Side-chain swaps in a nanobody against a bacterial translational repressor

The target was a bacterial protein, the cytotoxic translational repressor of a toxin-antitoxin stability system.

Target sequence: MSYEVKIKKKVARRLKKLPVNVQKLLFLLIEDLKADGPIQKSWSNFSPLGDDIFHCHLNYRYVACWTHRQGEIEIEVYYVGSREKAPY

Starting nanobody, numbered sequentially along the chain: EVQLVESGGGVVQPGGSLRLSCAASGFTLGLFIMYWYRQAAGIERELIAAISYSGSTVYVDSVKGRFTISRDNSENTMYLQMNSLRAEDTGLYYCARQLGDDEPGPPEGGVLVSWGQGTLVTVSS

Backbone model:
């Protein structure tokens, strides 16, 4: 089963401002989300944050957060940024 | 014990090709995100390519279209096929594994596991 991944508008606007290695890691994560869905146990510190809300660490300093409603094909990345400023 | 051993470097003329290997022991390579880094003299190590557990790949722009990262899970080995080599590709090449949150890491991002000595690639006429 494949999924559709979209990126929240404010995250998309800031992508070019992220460090290049973080941008590459995010694109790698997006491909894994498309292929395998919202459960990404192989990504560092993956955990659910609540109903339909998930996160993982992209590297030592940066995290990604996404949403997925059970039974739907869409996944939305709503935060990519420093671990210190993450919305959880 | 987690170990990564790079090999396959050498001296090659511009336009030439090399295939680097990264043999892994102490963990299953295919379950982790794996990386290739390189370090030219006097410069910090830079990420050049990565492969995820699902087989998806990314490359920095300077190597895209010339380098191909791959792996053979039955041999627990990752590869970097380098074609159309240029003088600026000269340097030490390192492989790395994504660290878990409970593993100590370097202060700088991108180096995620214990380093070996690297394998030297020299591109000269």
């Amino acid at each position: 089963m494949s999924y559709e991944v979209k990126i929240k508008k404010k995250v998309a606007r800031r992508l070019k401002k992220l460090p290049v290695n973080v941008q590459k890691l995010l694109f790698l994560l997006i491909e894994d989300l498309k292929a395998d869905g919202p459960i990404q146990k192989s990504w560092s510190n993956f955990s659910p944050l609540g109903d339909d809300i998930f996160h993982c660490h992209l590297n030592y300093r940066y995290v990604a957060c996404w949403t997925h409603r059970q039974g739907e094909i869409e996944i939305e990345v709503y935060y990519v940024g420093s671990r210190e400023k993450a919305p959880y | 014990e987690v170990q990564l051993v790079e090999s396959g470097g050498g001296v090659v003329q511009p336009g030439g090709s090399l295939r680097l290997s990264c043999a892994a022991s102490g963990f299953t390579l295919g379950l982790f995100i794996m990386y290739w880094y390189r370090q030219a003299a006097g410069i910090e190590r830079e990420l050049i390519a990565a492969i995820s557990y699902s087989g998806s790949t990314v490359y920095v722009d300077s190597v895209k279209g010339r380098f191909t990262i791959s792996r053979d899970n039955s041999e627990n080995t990752m590869y970097l096929q380098m074609n159309s080599l240029r003088a600026e590709d000269t340097g030490l090449y390192y492989c790395a594994r994504q660290l878990g949150d409970d593993e100590p890491g370097p202060p700088e991002g991108g180096v995620l596991v214990s380093w070996g000595q690297g394998t030297l690639v020299t591109v000269s006429s």

Every effect described here was computed from a predicted structure, so neither structures nor outcomes were measured.

The first variant, S52R in the binder's CDR2, showed a loss in predicted affinity. S52 had rested against target L28 and hydrogen bonded to target D32. Arginine might seem a natural partner for aspartate, but it gave no reliable pose, perhaps because it was too long for the space. The starting design remained the baseline.

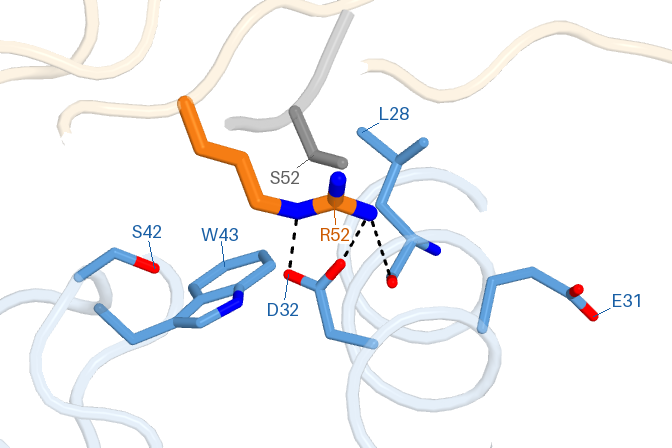
S52R near target L28, D32 and W43, with the old side chain gray, the new one orange and target residues blue. In every panel, a dashed line is a polar contact in that particular model; the description keeps to bonds found in a majority of the models.

Introducing Y53G in CDR2 and D101A in CDR3 raised predicted binding. Y53 had touched target D32 and S42 and hydrogen bonded to target D36 and Q40, whereas glycine made no lasting contact. Position 101 traded a hydrogen bond to target S44 for backbone pairing with target K41 and packing against K41 and F46. Binder Q98 gained bonds to target S44 and H57, and binder L99 to S44, while binder P107 lost its bond to target R61. CDR3 seemed to have resettled, though neither swap could be credited alone. Both entered the baseline.

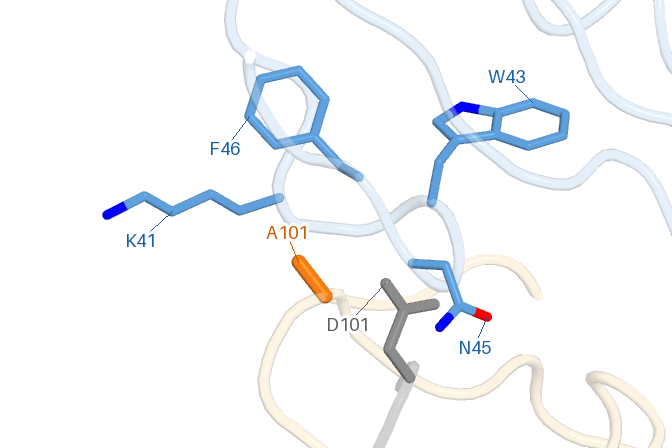
D101A near target K41, W43, N45 and F46, with the old binder laid onto the new pose.

Incorporating S52R into this new baseline sharply reduced predicted affinity. Serine's contacts with target L28 and D32 again gave way to an uncertain pose, suggesting that the site still needed a small residue.

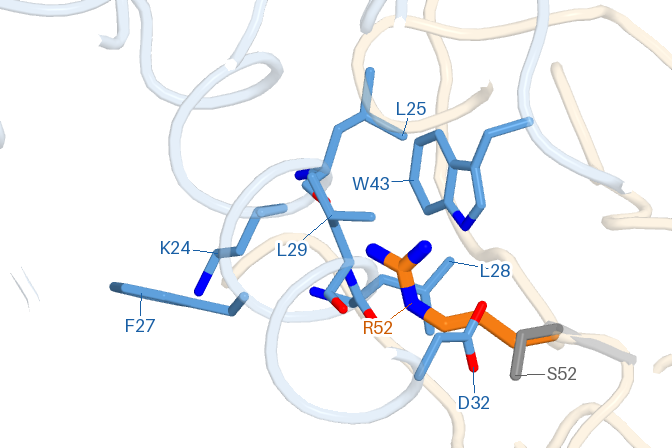
S52R laid onto the earlier design's pose, near target L28, D32 and W43.

Once I33P was introduced in CDR1, the modelled interaction stayed about the same. Proline sat against target S42 and W43, as isoleucine had. Binder L31 and F32 picked up target S42, and the backbone of binder S54 bonded to target D32. Possibly offsetting this, binder D61 lost its salt bridge to target K24, and binder Q98 its bond to target S44. The baseline kept isoleucine.

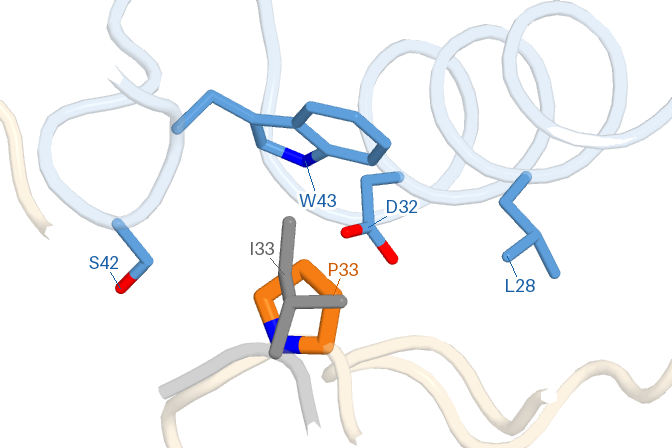
I33P near target L28, D32, S42 and W43.

The next variant combined I33V in CDR1 with V58A in CDR2, and predicted binding declined. I33 had leaned on target S42 and W43, and V58 on target K24 and L28. Trimming both probably removed useful nonpolar surface, but the variant could not be placed with confidence.

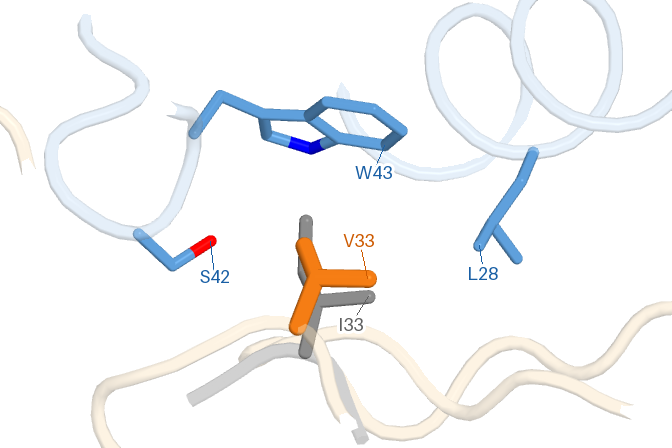
I33V beside target L28, S42 and W43.

Variant G105L, in CDR3, showed a large gain in predicted affinity. Glycine had made no consistent contact, while leucine lay against target N45 and H57. Binder A101 added a backbone bond with target W43, although binder Q98 lost its bond to target H57. Leucine plausibly covered unused surface and steadied the loop. It joined the baseline.

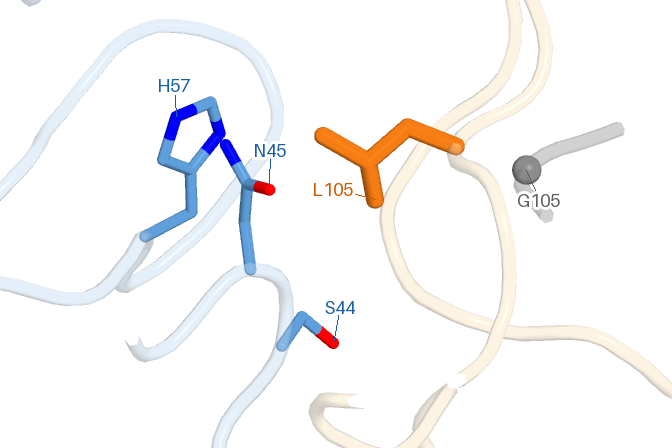
G105L near target S44, N45 and H57.

Introducing S54G in CDR2 lowered predicted binding. Serine had hydrogen bonded to target D32, whereas glycine only grazed target D32 and D36. The missing hydroxyl was the likely cost.

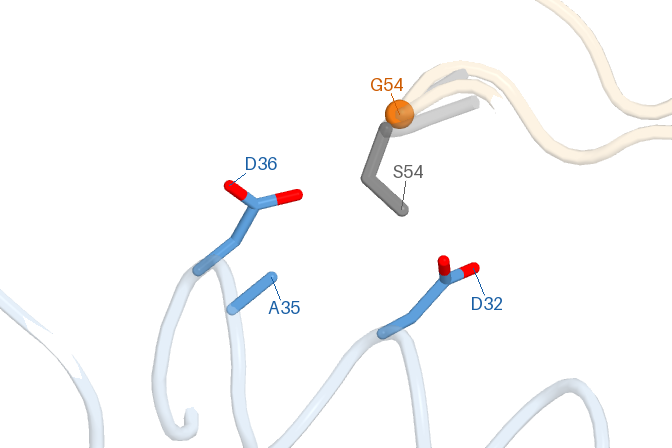
S54G beside target D32, A35 and D36.

Incorporating I33H in CDR1 and V111N in CDR3 greatly reduced expected affinity. I33 had contacted target S42 and W43, and V111 target S44 and N59. Both swaps put polar groups where nonpolar ones had packed, which may explain the drop, but no dependable pose emerged and their effects could not be separated.

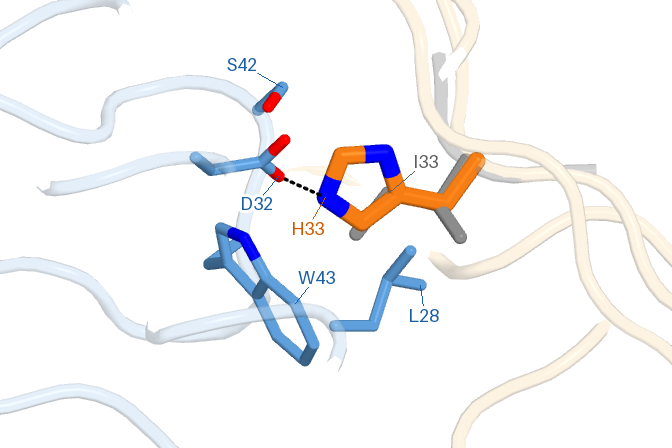
I33H near target L28, D32, S42 and W43.

With V58M in CDR2 and P107F in CDR3, the modelled interaction weakened. V58 had nestled against target K24, F27 and L28, but methionine kept only K24. P107 had brushed target Y60, and phenylalanine found no stable partner. Binder A101 also lost its bond to target W43. Branched valine may have fitted the target helix better, or proline may have helped shape CDR3.

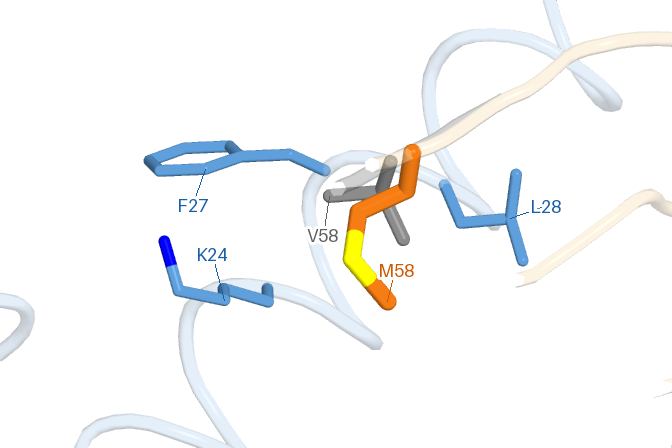
V58M beside target K24, F27 and L28.

Another variant carried S54D in CDR2, and the outcome was a steep decline in predicted binding. Serine's hydrogen bond to target D32 gave way to an unreliable pose. Aspartate would bring negative charge close to target E31, D32 and D36, so repulsion could explain why it fared worse than glycine.

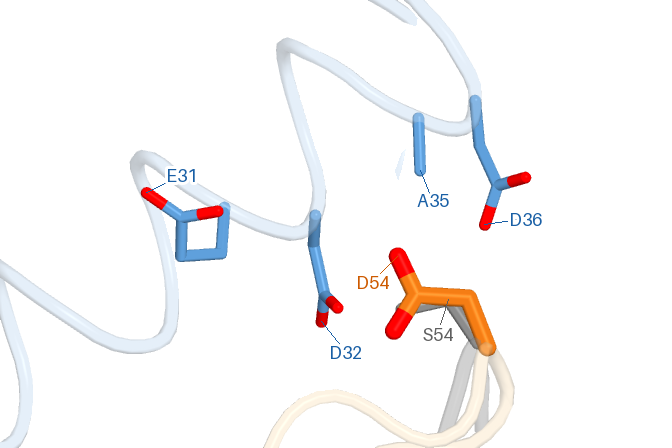
S54D laid onto the earlier design's pose, near target E31, D32 and D36.

Pairing S54E in CDR2 with G109I in CDR3 brought a large loss in predicted affinity. S54 had bonded to target D32, G109 had only skimmed target Y60, and the variant had no trustworthy pose. Charge repulsion again fitted the result, though losing a flexible glycine may also have mattered.

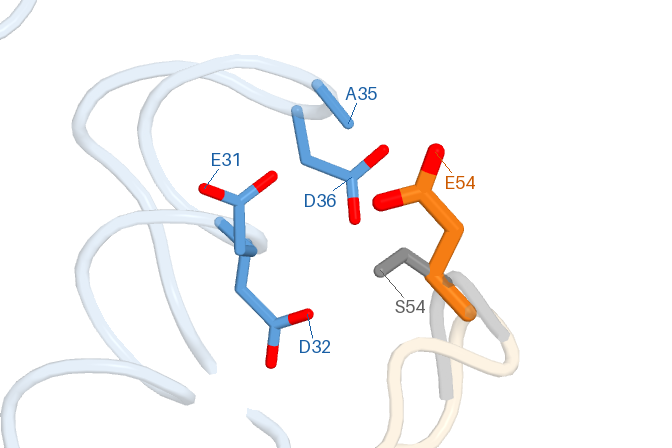
S54E near target E31, D32, A35 and D36.

Introducing L105R in CDR3 lowered computed binding. Leucine had packed against target N45 and H57. Arginine hydrogen bonded to both but kept only the N45 packing, and binder A101 lost its bond to target W43. The new positive charge also sat near target R83, so repulsion and poorer packing probably outweighed the added bonds.

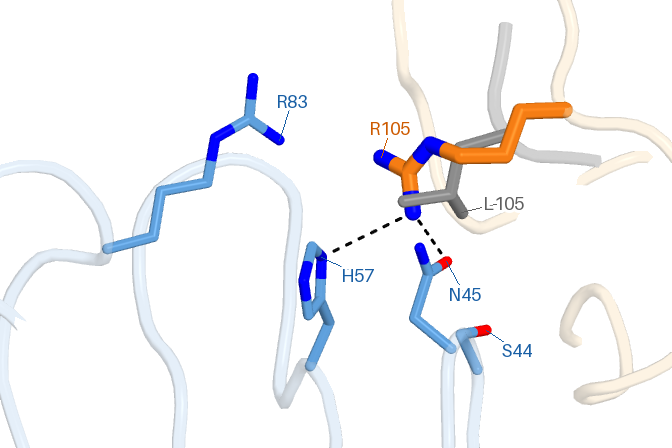
L105R near target N45, H57 and R83.

Incorporating L105G and E108S, both in CDR3, reduced predicted affinity severely. Leucine's packing on target N45 and H57 vanished, as did the faint contact between E108 and target Y60. Backbone bonds from binder Y59 to target K24 and from binder A101 to target W43 went too. Given the earlier G105L result, removing leucine was the likelier cause, though E108S was not tested alone.

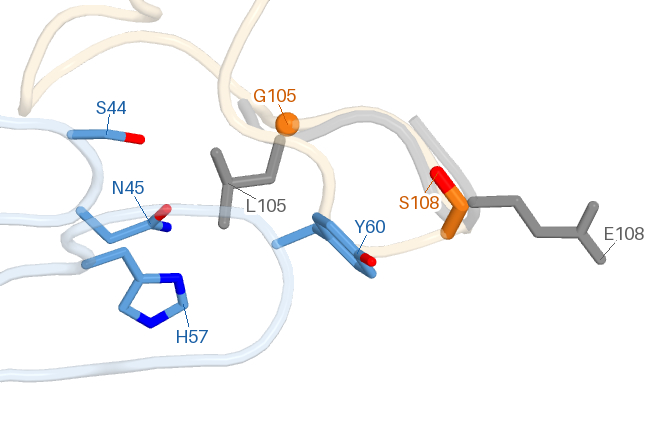
L105G and E108S with target S44, N45, H57 and Y60.

Once A101P was introduced in CDR3, the modelled interaction weakened greatly. Alanine had paired its backbone with target K41 and W43 and packed against target K41 and F46, while proline only grazed target K41 and N45. Binder L99 lost its backbone pairing with target S44, and binder I33 its contact with target S42, although binder S56 gained a bond to target D32. Proline has no backbone NH to donate, which likely disrupted the pairing with this target loop.

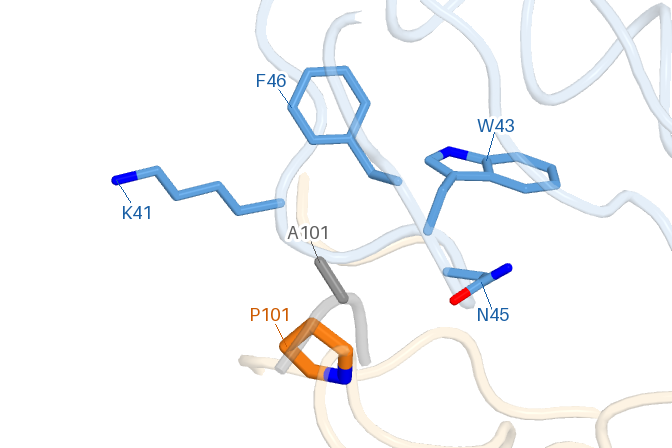
A101P beside target K41, W43, N45 and F46.

The next swap was G110I in CDR3, and predicted binding fell steeply. Glycine had lightly touched target Y60, and isoleucine held no consistent contact. The contacts did not explain so large a drop, but the loop may have needed a backbone shape that glycine adopts easily.

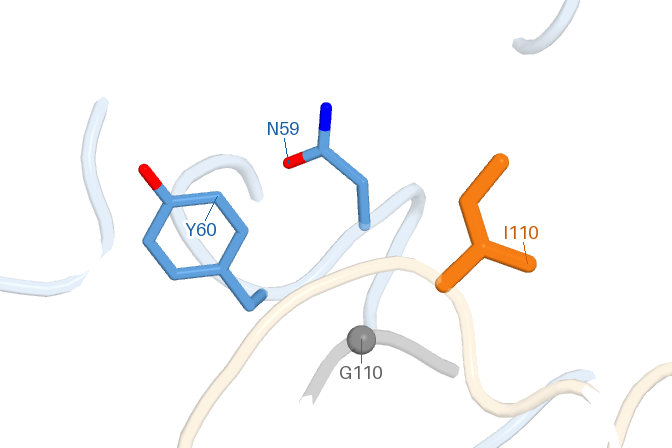
G110I near target N59 and Y60.

Variant I33P, now on the baseline containing L105, showed a large gain in predicted affinity. Proline preserved the CDR1 packing against target S42 and W43. Binder L31 gained a backbone bond to S42, binder F32 packed against that same target residue, and the backbone of binder G53 bonded to target D32. This time no contacts were lost. The two I33P variants differed only at position 105, so a better anchored CDR3 may have let a stiffer CDR1 pay off. The swap was kept.

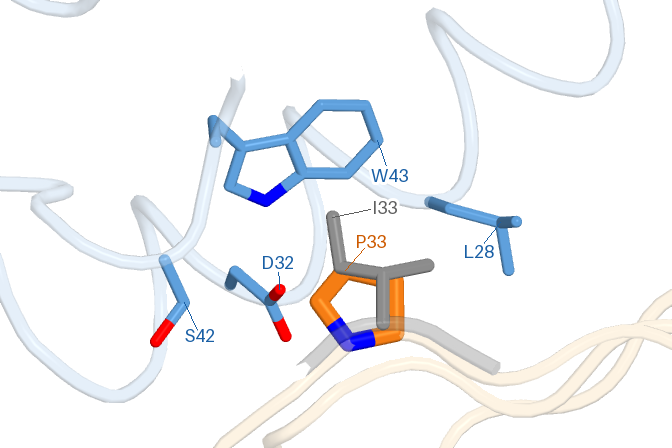
I33P with target L28, D32, S42 and W43.

Introducing T57I in CDR2 left predicted binding about the same. Threonine had brushed target F27, and isoleucine only skimmed target F27 and L28, apparently burying little of its nonpolar surface. Bonds from binder G53 to target D32 and from binder S56 to target E31 disappeared. The swap was not kept.

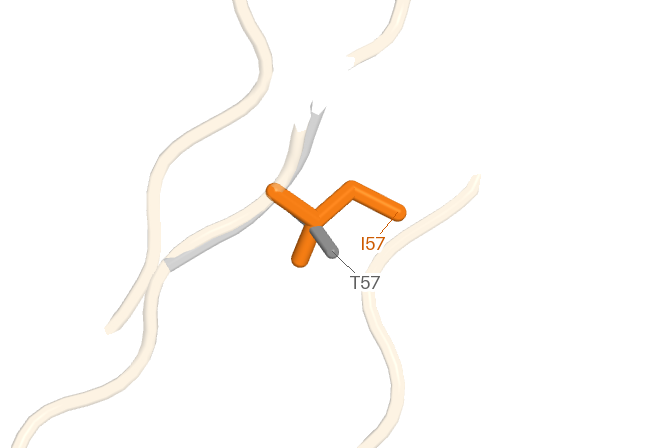
T57I, with no target residue close enough to be drawn.

The best design overall carried I33P, Y53G, D101A and G105L. It ranked far above the start, and its interface was predicted with confidence.

Final sequence: EVQLVESGGGVVQPGGSLRLSCAASGFTLGLFPMYWYRQAAGIERELIAAISGSGSTVYVDSVKGRFTISRDNSENTMYLQMNSLRAEDTGLYYCARQLGADEPLPPEGGVLVSWGQGTLVTVSS

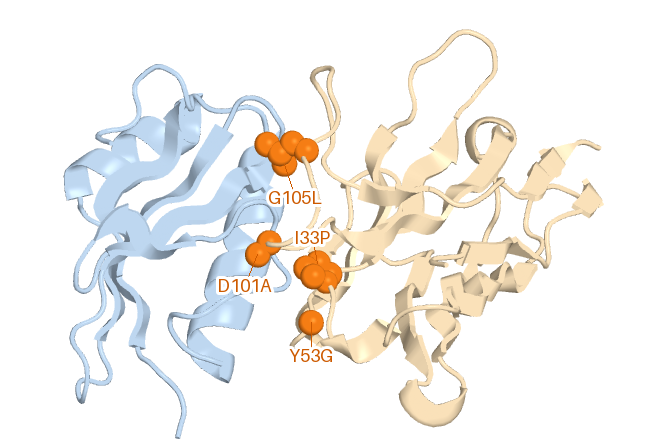
The final complex, with the target pale blue, the binder pale orange and side chains that differ from the start as orange spheres.

Along the target's helical face, the predictions favored small polar side chains in CDR2, with serines at binder positions 52 and 54 bonding to target D32, and a compact valine at 58 against target F27 and L28. Along the target loop from K41 to F46, they favored backbone pairing through binder L99 and a small A101. Leucine at binder position 105 supplied packing against target H57, and with it present, proline was preferred at binder position 33, against target S42 and W43.

The predictions argued against arginine at binder positions 52 and 105, glycine or an acidic residue at 54, proline at 101 and isoleucine in place of G110. Overall, they favored close packing and backbone hydrogen bonds, with no added charge beside a like charge on the target.